The target is a VOC family protein from Paenibacillus.

Target sequence: MGEGTFRVVRQHFAFQVTLEDLKQSVTYLKAKGIETSNFLDDEKEQLYVFGWMPAVSVYFRDPDGHSLEFLAVLPDLPRPELGMVPWKEWELIHGRT

Starting minibinder sequence: PPRRLIVNLAWLDDGDIKSEIDEIPVDPDFDPDDLHRLRIPVPDEVSPDDEVKARVALVEDGTILRPISVDVEVDDNGNAVVEDWSLIQ

In silico complex, binder last:
């Protein structure tokens, strides 16, 4: 009985892209009417940097509801002490406002 | 230098971004293309109503090999459970 139980699990697919392509992809997806989101799914218009990588990610869904992600490595040394921060804050810290 | 998984848990605490990083060593024969299941203790300061997100990556000698990010479920014992995932290239 319990062995026949199943659970539908949405799949996640992540693609590493260049930083330039990530920037262009956000504009392109929005122009195609595809909503984008961030790591926290907090409905803010910002993306987050994982300081230990460091990398920035953007998320969206395919027509089947699978989670898709573009991830770009940033051109900076890792800063794990910063944890996860908004991308604008990362850029301010690195003098790229 | 052995491979390890870095797990970054993140959540909002009353609007503040919180982040915790943990490292989990993996066996030398760890296959990043298999489906995996992780159980990561959630910090005690996380309330039951918080949503926790996880970023997982395979790292070797400071180089990030394969990252993924997933939504997690918190089980009855307060562990974040990540399953049915494969690392990306």
């Amino acid at each position: 009985m319990g062995e026949g139980t199943f659970r539908v699990v949405r799949q996640h697919f992540a693609f590493q892209v260049t930083l330039e392509d990530l920037k262009q992809s956000v504009t392109y997806l929005k122009a195609k009417g595809i909503e984008t989101s961030n790591f926290l799914d907090d409905e803010k218009e910002q993306l987050y940097v994982f300081g230990w990588m460091p990398a920035v990610s953007v998320y969206f869904r395919d027509p089947d509801g699978h989670s898709l992600e573009f991830l770009a490595v940033l051109p900076d040394l890792p800063r794990p002490e910063l944890g996860m921060v908004p991308w604008k804050e990362w850029e301010l810290i690195h003098g790229r406002t | 230098p052995p491979r390890r998984l870095i797990v970054n848990l993140a959540w909002l605490d009353d609007g503040d971004i919180k982040s915790e990083i943990d490292e989990i060593p993996v066996d030398p024969d760890f296959d990043p293309d298999d489906l995996h299941r992780l159980r990561i203790p959630v910090p005690d300061e996380v309330s039951p109503d918080d949503e926790v997100k996880a970023r997982v990556a395979l790292v070797e000698d400071g180089t990030i090999l394969r990252p993924i990010s997933v939504d997690v479920e918190v089980d009855d014992n307060g562990n974040a459970v990540v399953e049915d995932w494969s690392l990306i290239q």

All structures and changes in binding described here are computed, not measured.

Which way do the binder swaps I6T and I88D shift affinity for the target? Sharply downward, the prediction says. I6, on the binder's first strand, rests against target W52, while I88, in a loop, grazes target A14. Making both polar plausibly costs hydrophobic contact, but the variant has no reliable pose, and neither swap can be singled out. The starting design stays.

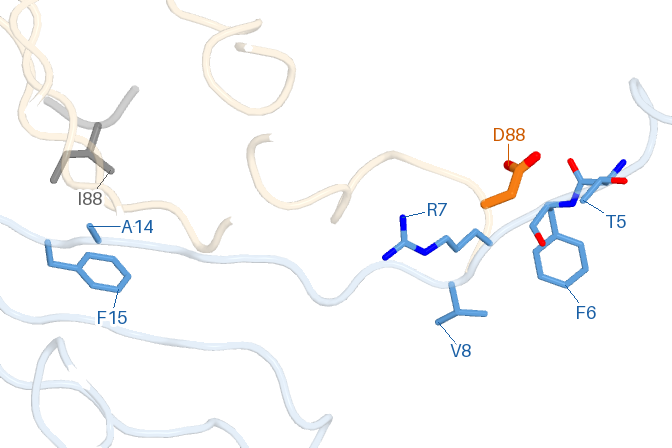
I88D near target A14 and F15, with the variant laid onto the earlier pose, the old side chain gray, the new one orange and target residues blue. Each close-up shows one of several predicted models, with close polar atoms joined by dashes; the text goes by what most predictions agree on, which may be fewer bonds.

Will A54G and R55K let the binder engage the target more strongly? Yes, more strongly, as modelled. On the third strand, R55 lies against target F39, F50 and W52, hydrogen-bonds to S57 and Y59, and forms a salt bridge with E69. Lysine keeps all but the S57 bond and adds target M53. Binder position 54 only brushes F39 either way. Elsewhere, binder S86 and I88 gain contacts while P67 and S69 lose some, so the cause is hard to place. Both swaps are carried forward.

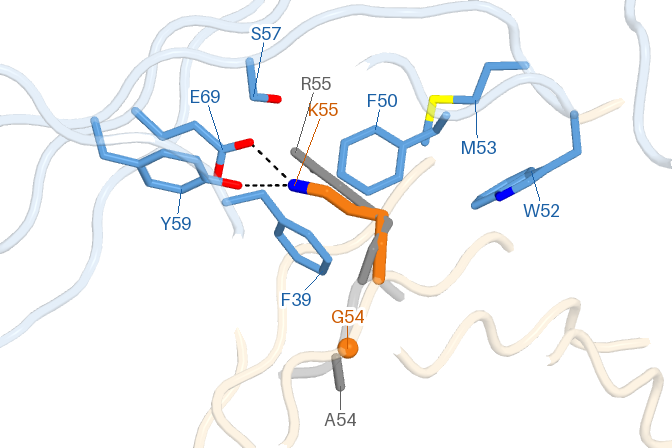
R55K and A54G, with target F39, F50, W52, M53, Y59 and E69.

Is D84E affinity-enhancing, affinity-reducing or affinity-neutral? Affinity-reducing, by prediction. Neither acid makes steady contact with the target from this spot on the binder's fifth strand. Target M53 trades its contact with binder K55 for one with P67, but that does not clearly explain the decline. D84 stays.

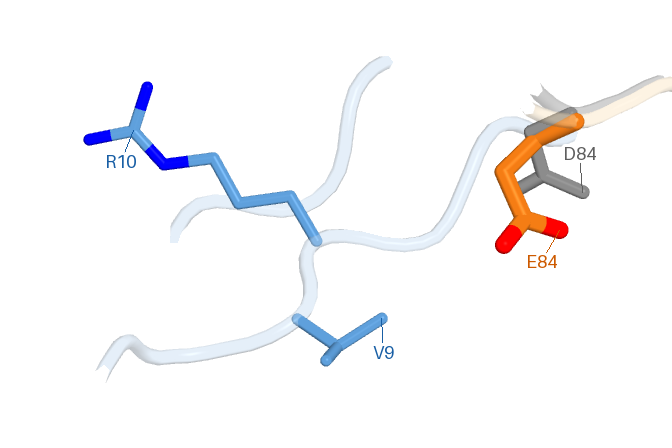
D84E, with target V9 and R10.

In which direction does P67I move affinity? Upward; predicted affinity rises. In the best design so far, this fourth-strand proline hardly reaches target M53. Isoleucine settles against both M53 and L71, although binder I64 loses target W52 and binder I88 loses L71. A branched hydrophobic side chain probably suits both the strand and this greasy patch. The swap is kept.

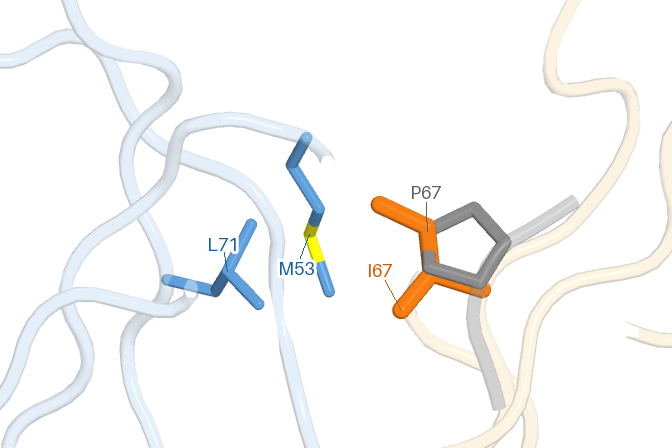
P67I, with target M53 and L71.

Do K53Q and G54P give the binder a firmer hold? No, a much weaker one is predicted. Binder K53 lies across target F39 and L40, whereas glutamine reaches only F39. Binder I17 also loses L40, though new contacts appear elsewhere. Proline at 54 still just skims F39, but it lacks a backbone NH and may disturb the third strand. Either swap could be responsible, and neither is kept.

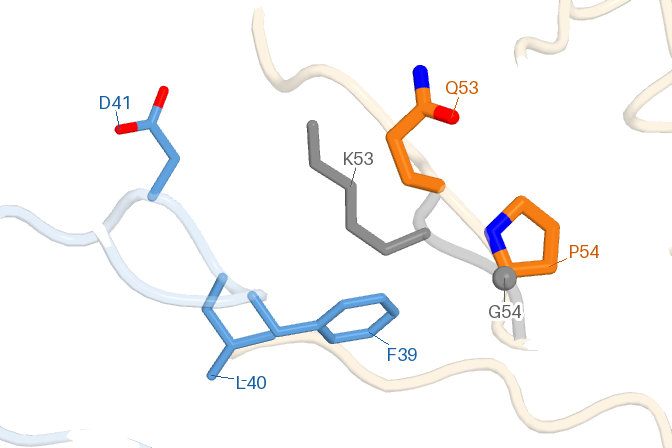
K53Q and G54P, with target F39, L40 and D41.

Do S47T and I88V enhance affinity, reduce it or leave it alone? They enhance it, in the model. Binder loop position 47 has no steady target contact before or after. At 88, valine covers the same target residues as isoleucine: A14, F15 and Q16. The contacts therefore leave the gain unexplained. Both swaps join the best design so far.

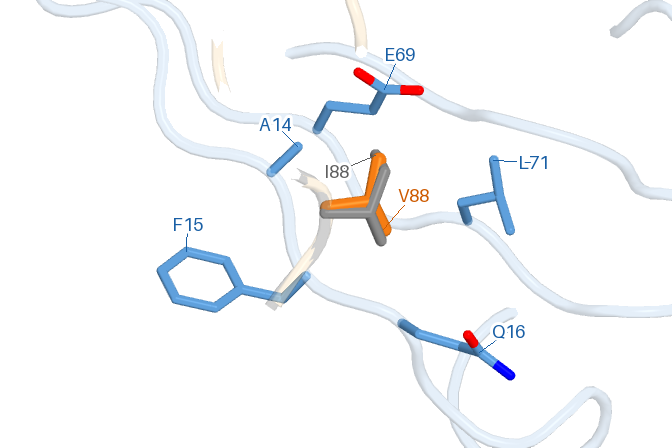
I88V, with target A14, F15 and Q16.

Which way does L12F push affinity? Neither way; computed affinity is about unchanged. Leucine on the binder's first strand sits against target L40, and phenylalanine keeps that contact while extending to D42. Binder E51 also ceases to sit near the like-charged target D41. An aromatic ring may gain little from an acidic neighbor such as D42. L12 stays.

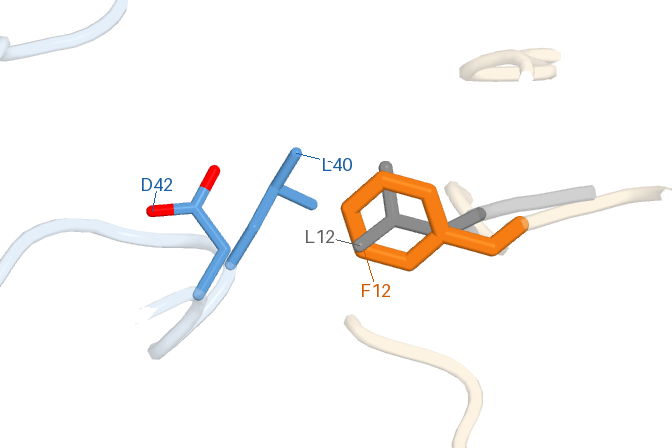
L12F, with target L40 and D42.

Will N8Y and V88R make the binder engage more strongly? No, far less strongly, according to the prediction. First-strand N8 both touches and hydrogen-bonds to target W52. Tyrosine gives up that bond while spreading over target F39, F50, W52 and M84, and nearby binder A10 and L12 lose contacts. Arginine at 88 loses target F15 and only grazes A14 and Q16. Crowding at 8 or a poor fit at 88 could outweigh the added contacts. Both swaps are dropped.

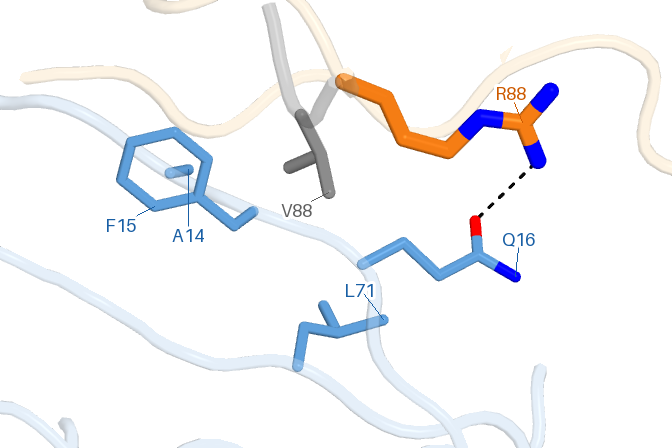
V88R, with target A14, F15 and Q16.

How would you categorise K53Y with I67Y: enhancing, reducing or neutral? Strongly affinity-reducing, as computed. Binder Y53 retains target F39 and L40, adds D41 and hydrogen-bonds to the L40 backbone. Binder Y67 holds target L71 but lets go of M53. That loss may matter, although this round cannot separate the two tyrosines. Neither is carried forward.

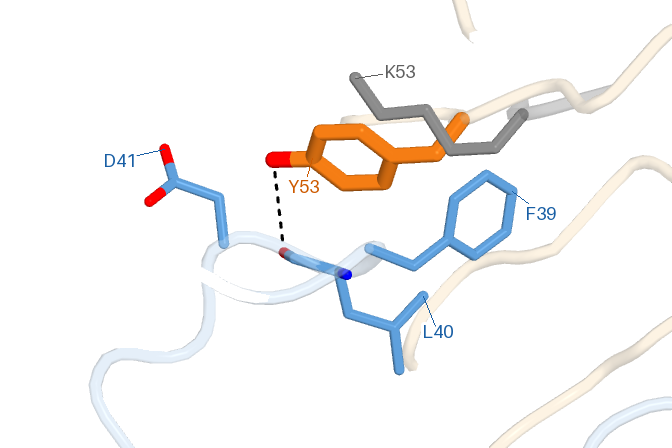
K53Y, with target F39, L40 and D41.

Where do L12M and Q89S take affinity? In neither direction, by prediction. Methionine at binder position 12 replaces leucine's packing against target L40 with glancing contacts to L40 and K44. The binder's terminal residue, 89, hydrogen-bonds to target A14 backbone to backbone, which serine does just as glutamine did. Both positions appear tolerant, and the best design so far stands.

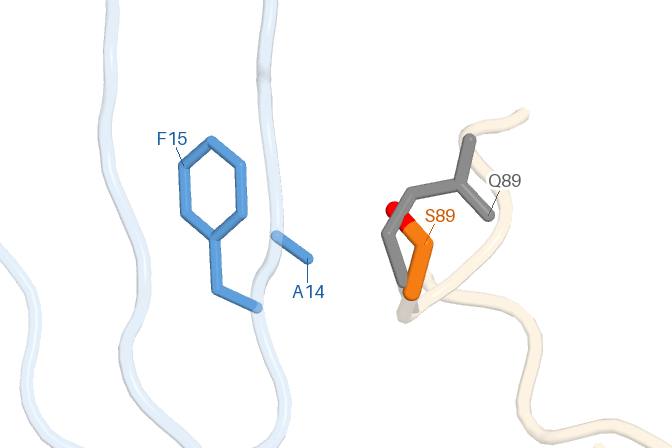
Q89S, with target A14 and F15.

Does I17P strengthen the binder's grip? No, the modelled grip is about the same. On the second strand, I17 touches target L40, Y48 and P86, while proline keeps only Y48. Binder L12 shifts from target L40 to D42, binder A10 picks up F39, and the backbone of binder G15 bonds to K44. These gains may offset the losses. I17 stays.

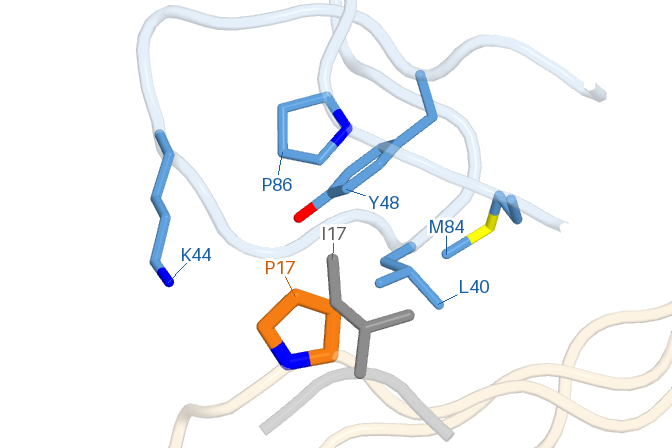
I17P, with target L40, K44, Y48, M84 and P86.

Is I67L enhancing, reducing or neutral for affinity? Predicted to be heavily reducing. Isoleucine spans target M53 and L71, whereas leucine turns to W52 and M53 and abandons L71. Binder I64 regains W52, but binder K55 loses it and L12 loses target L40. Since the two side chains are isomers, shape probably matters here beyond hydrophobicity. I67 stays.

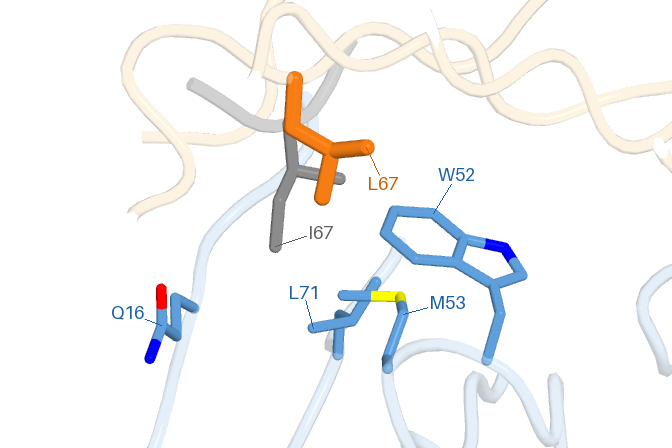
I67L, with target Q16, W52, M53 and L71.

Which way do L87M and V88W shift affinity? Downward; expected affinity drops steeply. Fifth-strand L87 only skims target A14, while methionine meets target Q11 and F13 and forms a backbone bond with H12. Binder S86 loses its own bond to the H12 backbone, and tryptophan at 88 keeps F15 but loses A14 and Q16. This suggests that the binder's tail slides along the target strand, perhaps to accommodate the large ring. Neither swap is kept.

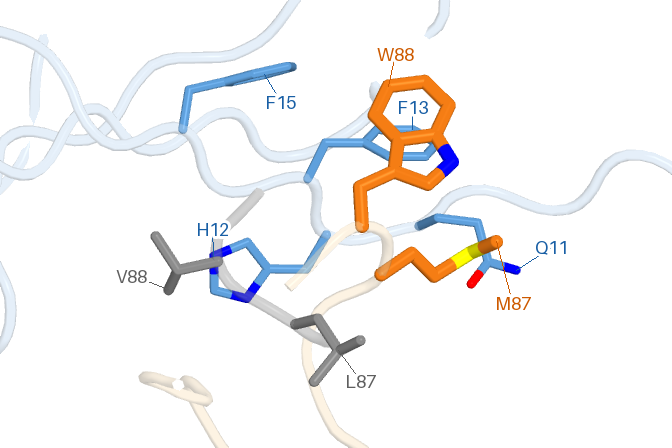
V88W and L87M, with target Q11, H12, F13 and F15 and the old binder laid onto the new pose.

Will K53Y and K55F let the binder engage more strongly? No, much less strongly, the model indicates, and it finds no dependable pose. Beforehand, both binder lysines lie against target F39, with K55 also reaching F50, W52, M53, Y59 and E69. Two rigid rings may not fit where flexible chains did, but without a pose this is conjecture. The lysines stay.

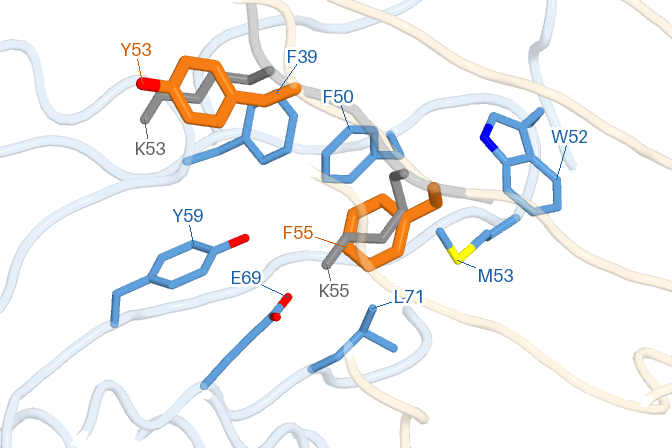
K55F and K53Y, with target F39, F50, W52, M53, Y59 and E69.

In which category does S69L fall: enhancing, reducing or neutral? Reducing, by a wide predicted margin. On the binder's fourth strand, S69 hydrogen-bonds to target E69. Leucine cannot, and leans on target H12 instead. Binder S86 loses its packing on H12 and K55 loses target M53, although Q89 gains a backbone bond to target Q16. A small hydroxyl probably suits the neighboring carboxylate better than a bulky hydrocarbon does. S69 stays.

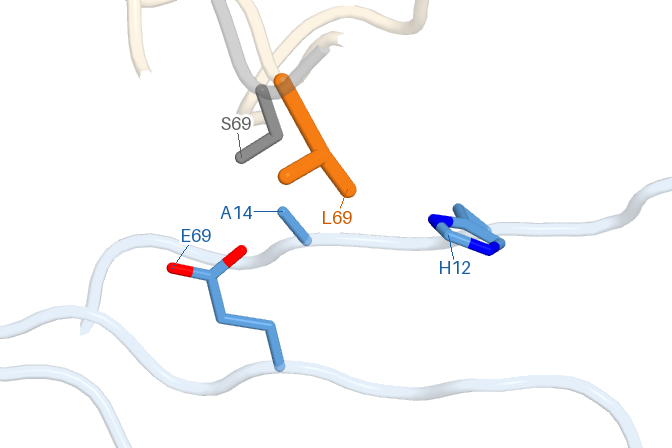
S69L, with target H12, A14 and E69.

In which direction does K55M move affinity? Neither; predicted affinity holds roughly level. Methionine keeps target F39, F50 and M53 but gives up W52, the Y59 hydrogen bond and the E69 salt bridge. Meanwhile binder I17 gains target M84 and binder S69 bonds to H12. The positive charge seems dispensable when a long, flexible chain still fills the site. K55 stays.

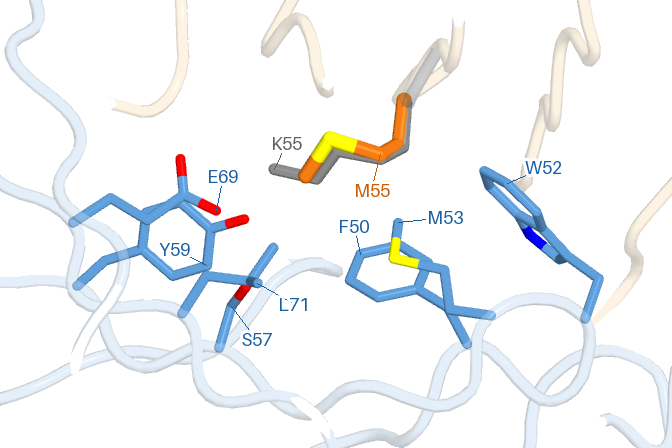
K55M, with target F50, W52, M53, Y59 and E69.

The best design overall comes from round 6 and carries S47T, A54G, R55K, P67I and I88V. It has a confidently modelled interface and is predicted to bind far better than the starting design.

Final sequence: PPRRLIVNLAWLDDGDIKSEIDEIPVDPDFDPDDLHRLRIPVPDEVTPDDEVKGKVALVEDGTILRIISVDVEVDDNGNAVVEDWSLVQ

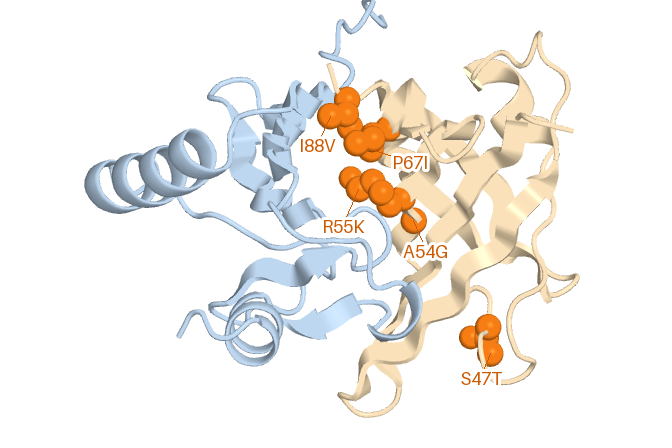
The whole final complex, with the target pale blue, the binder pale orange and side chains that differ from the start as orange spheres.

The predictions favor a binder that covers the target's hydrophobic patch of F39, F50, W52, M53 and L71 with well-fitted side chains. That means a long, flexible lysine or methionine at binder position 55 and isoleucine at 67, where proline and leucine do worse. They also favor serine at 69, bonding to target E69, and a compact hydrophobic residue such as valine at 88, against target A14, F15 and Q16. The best design retains binder I6 and N8 on target W52 and K53 across F39 and L40, though none was tested alone. Binder positions 12, 17 and 89 appear more forgiving.

The swaps to avoid, on these predictions, are leucine at 67 or 69 and glutamate at 84. Charged or very bulky residues at 88, aromatics at 8, 53, 55 or 67, and proline at 54 are also suspect, but each appears only alongside another swap.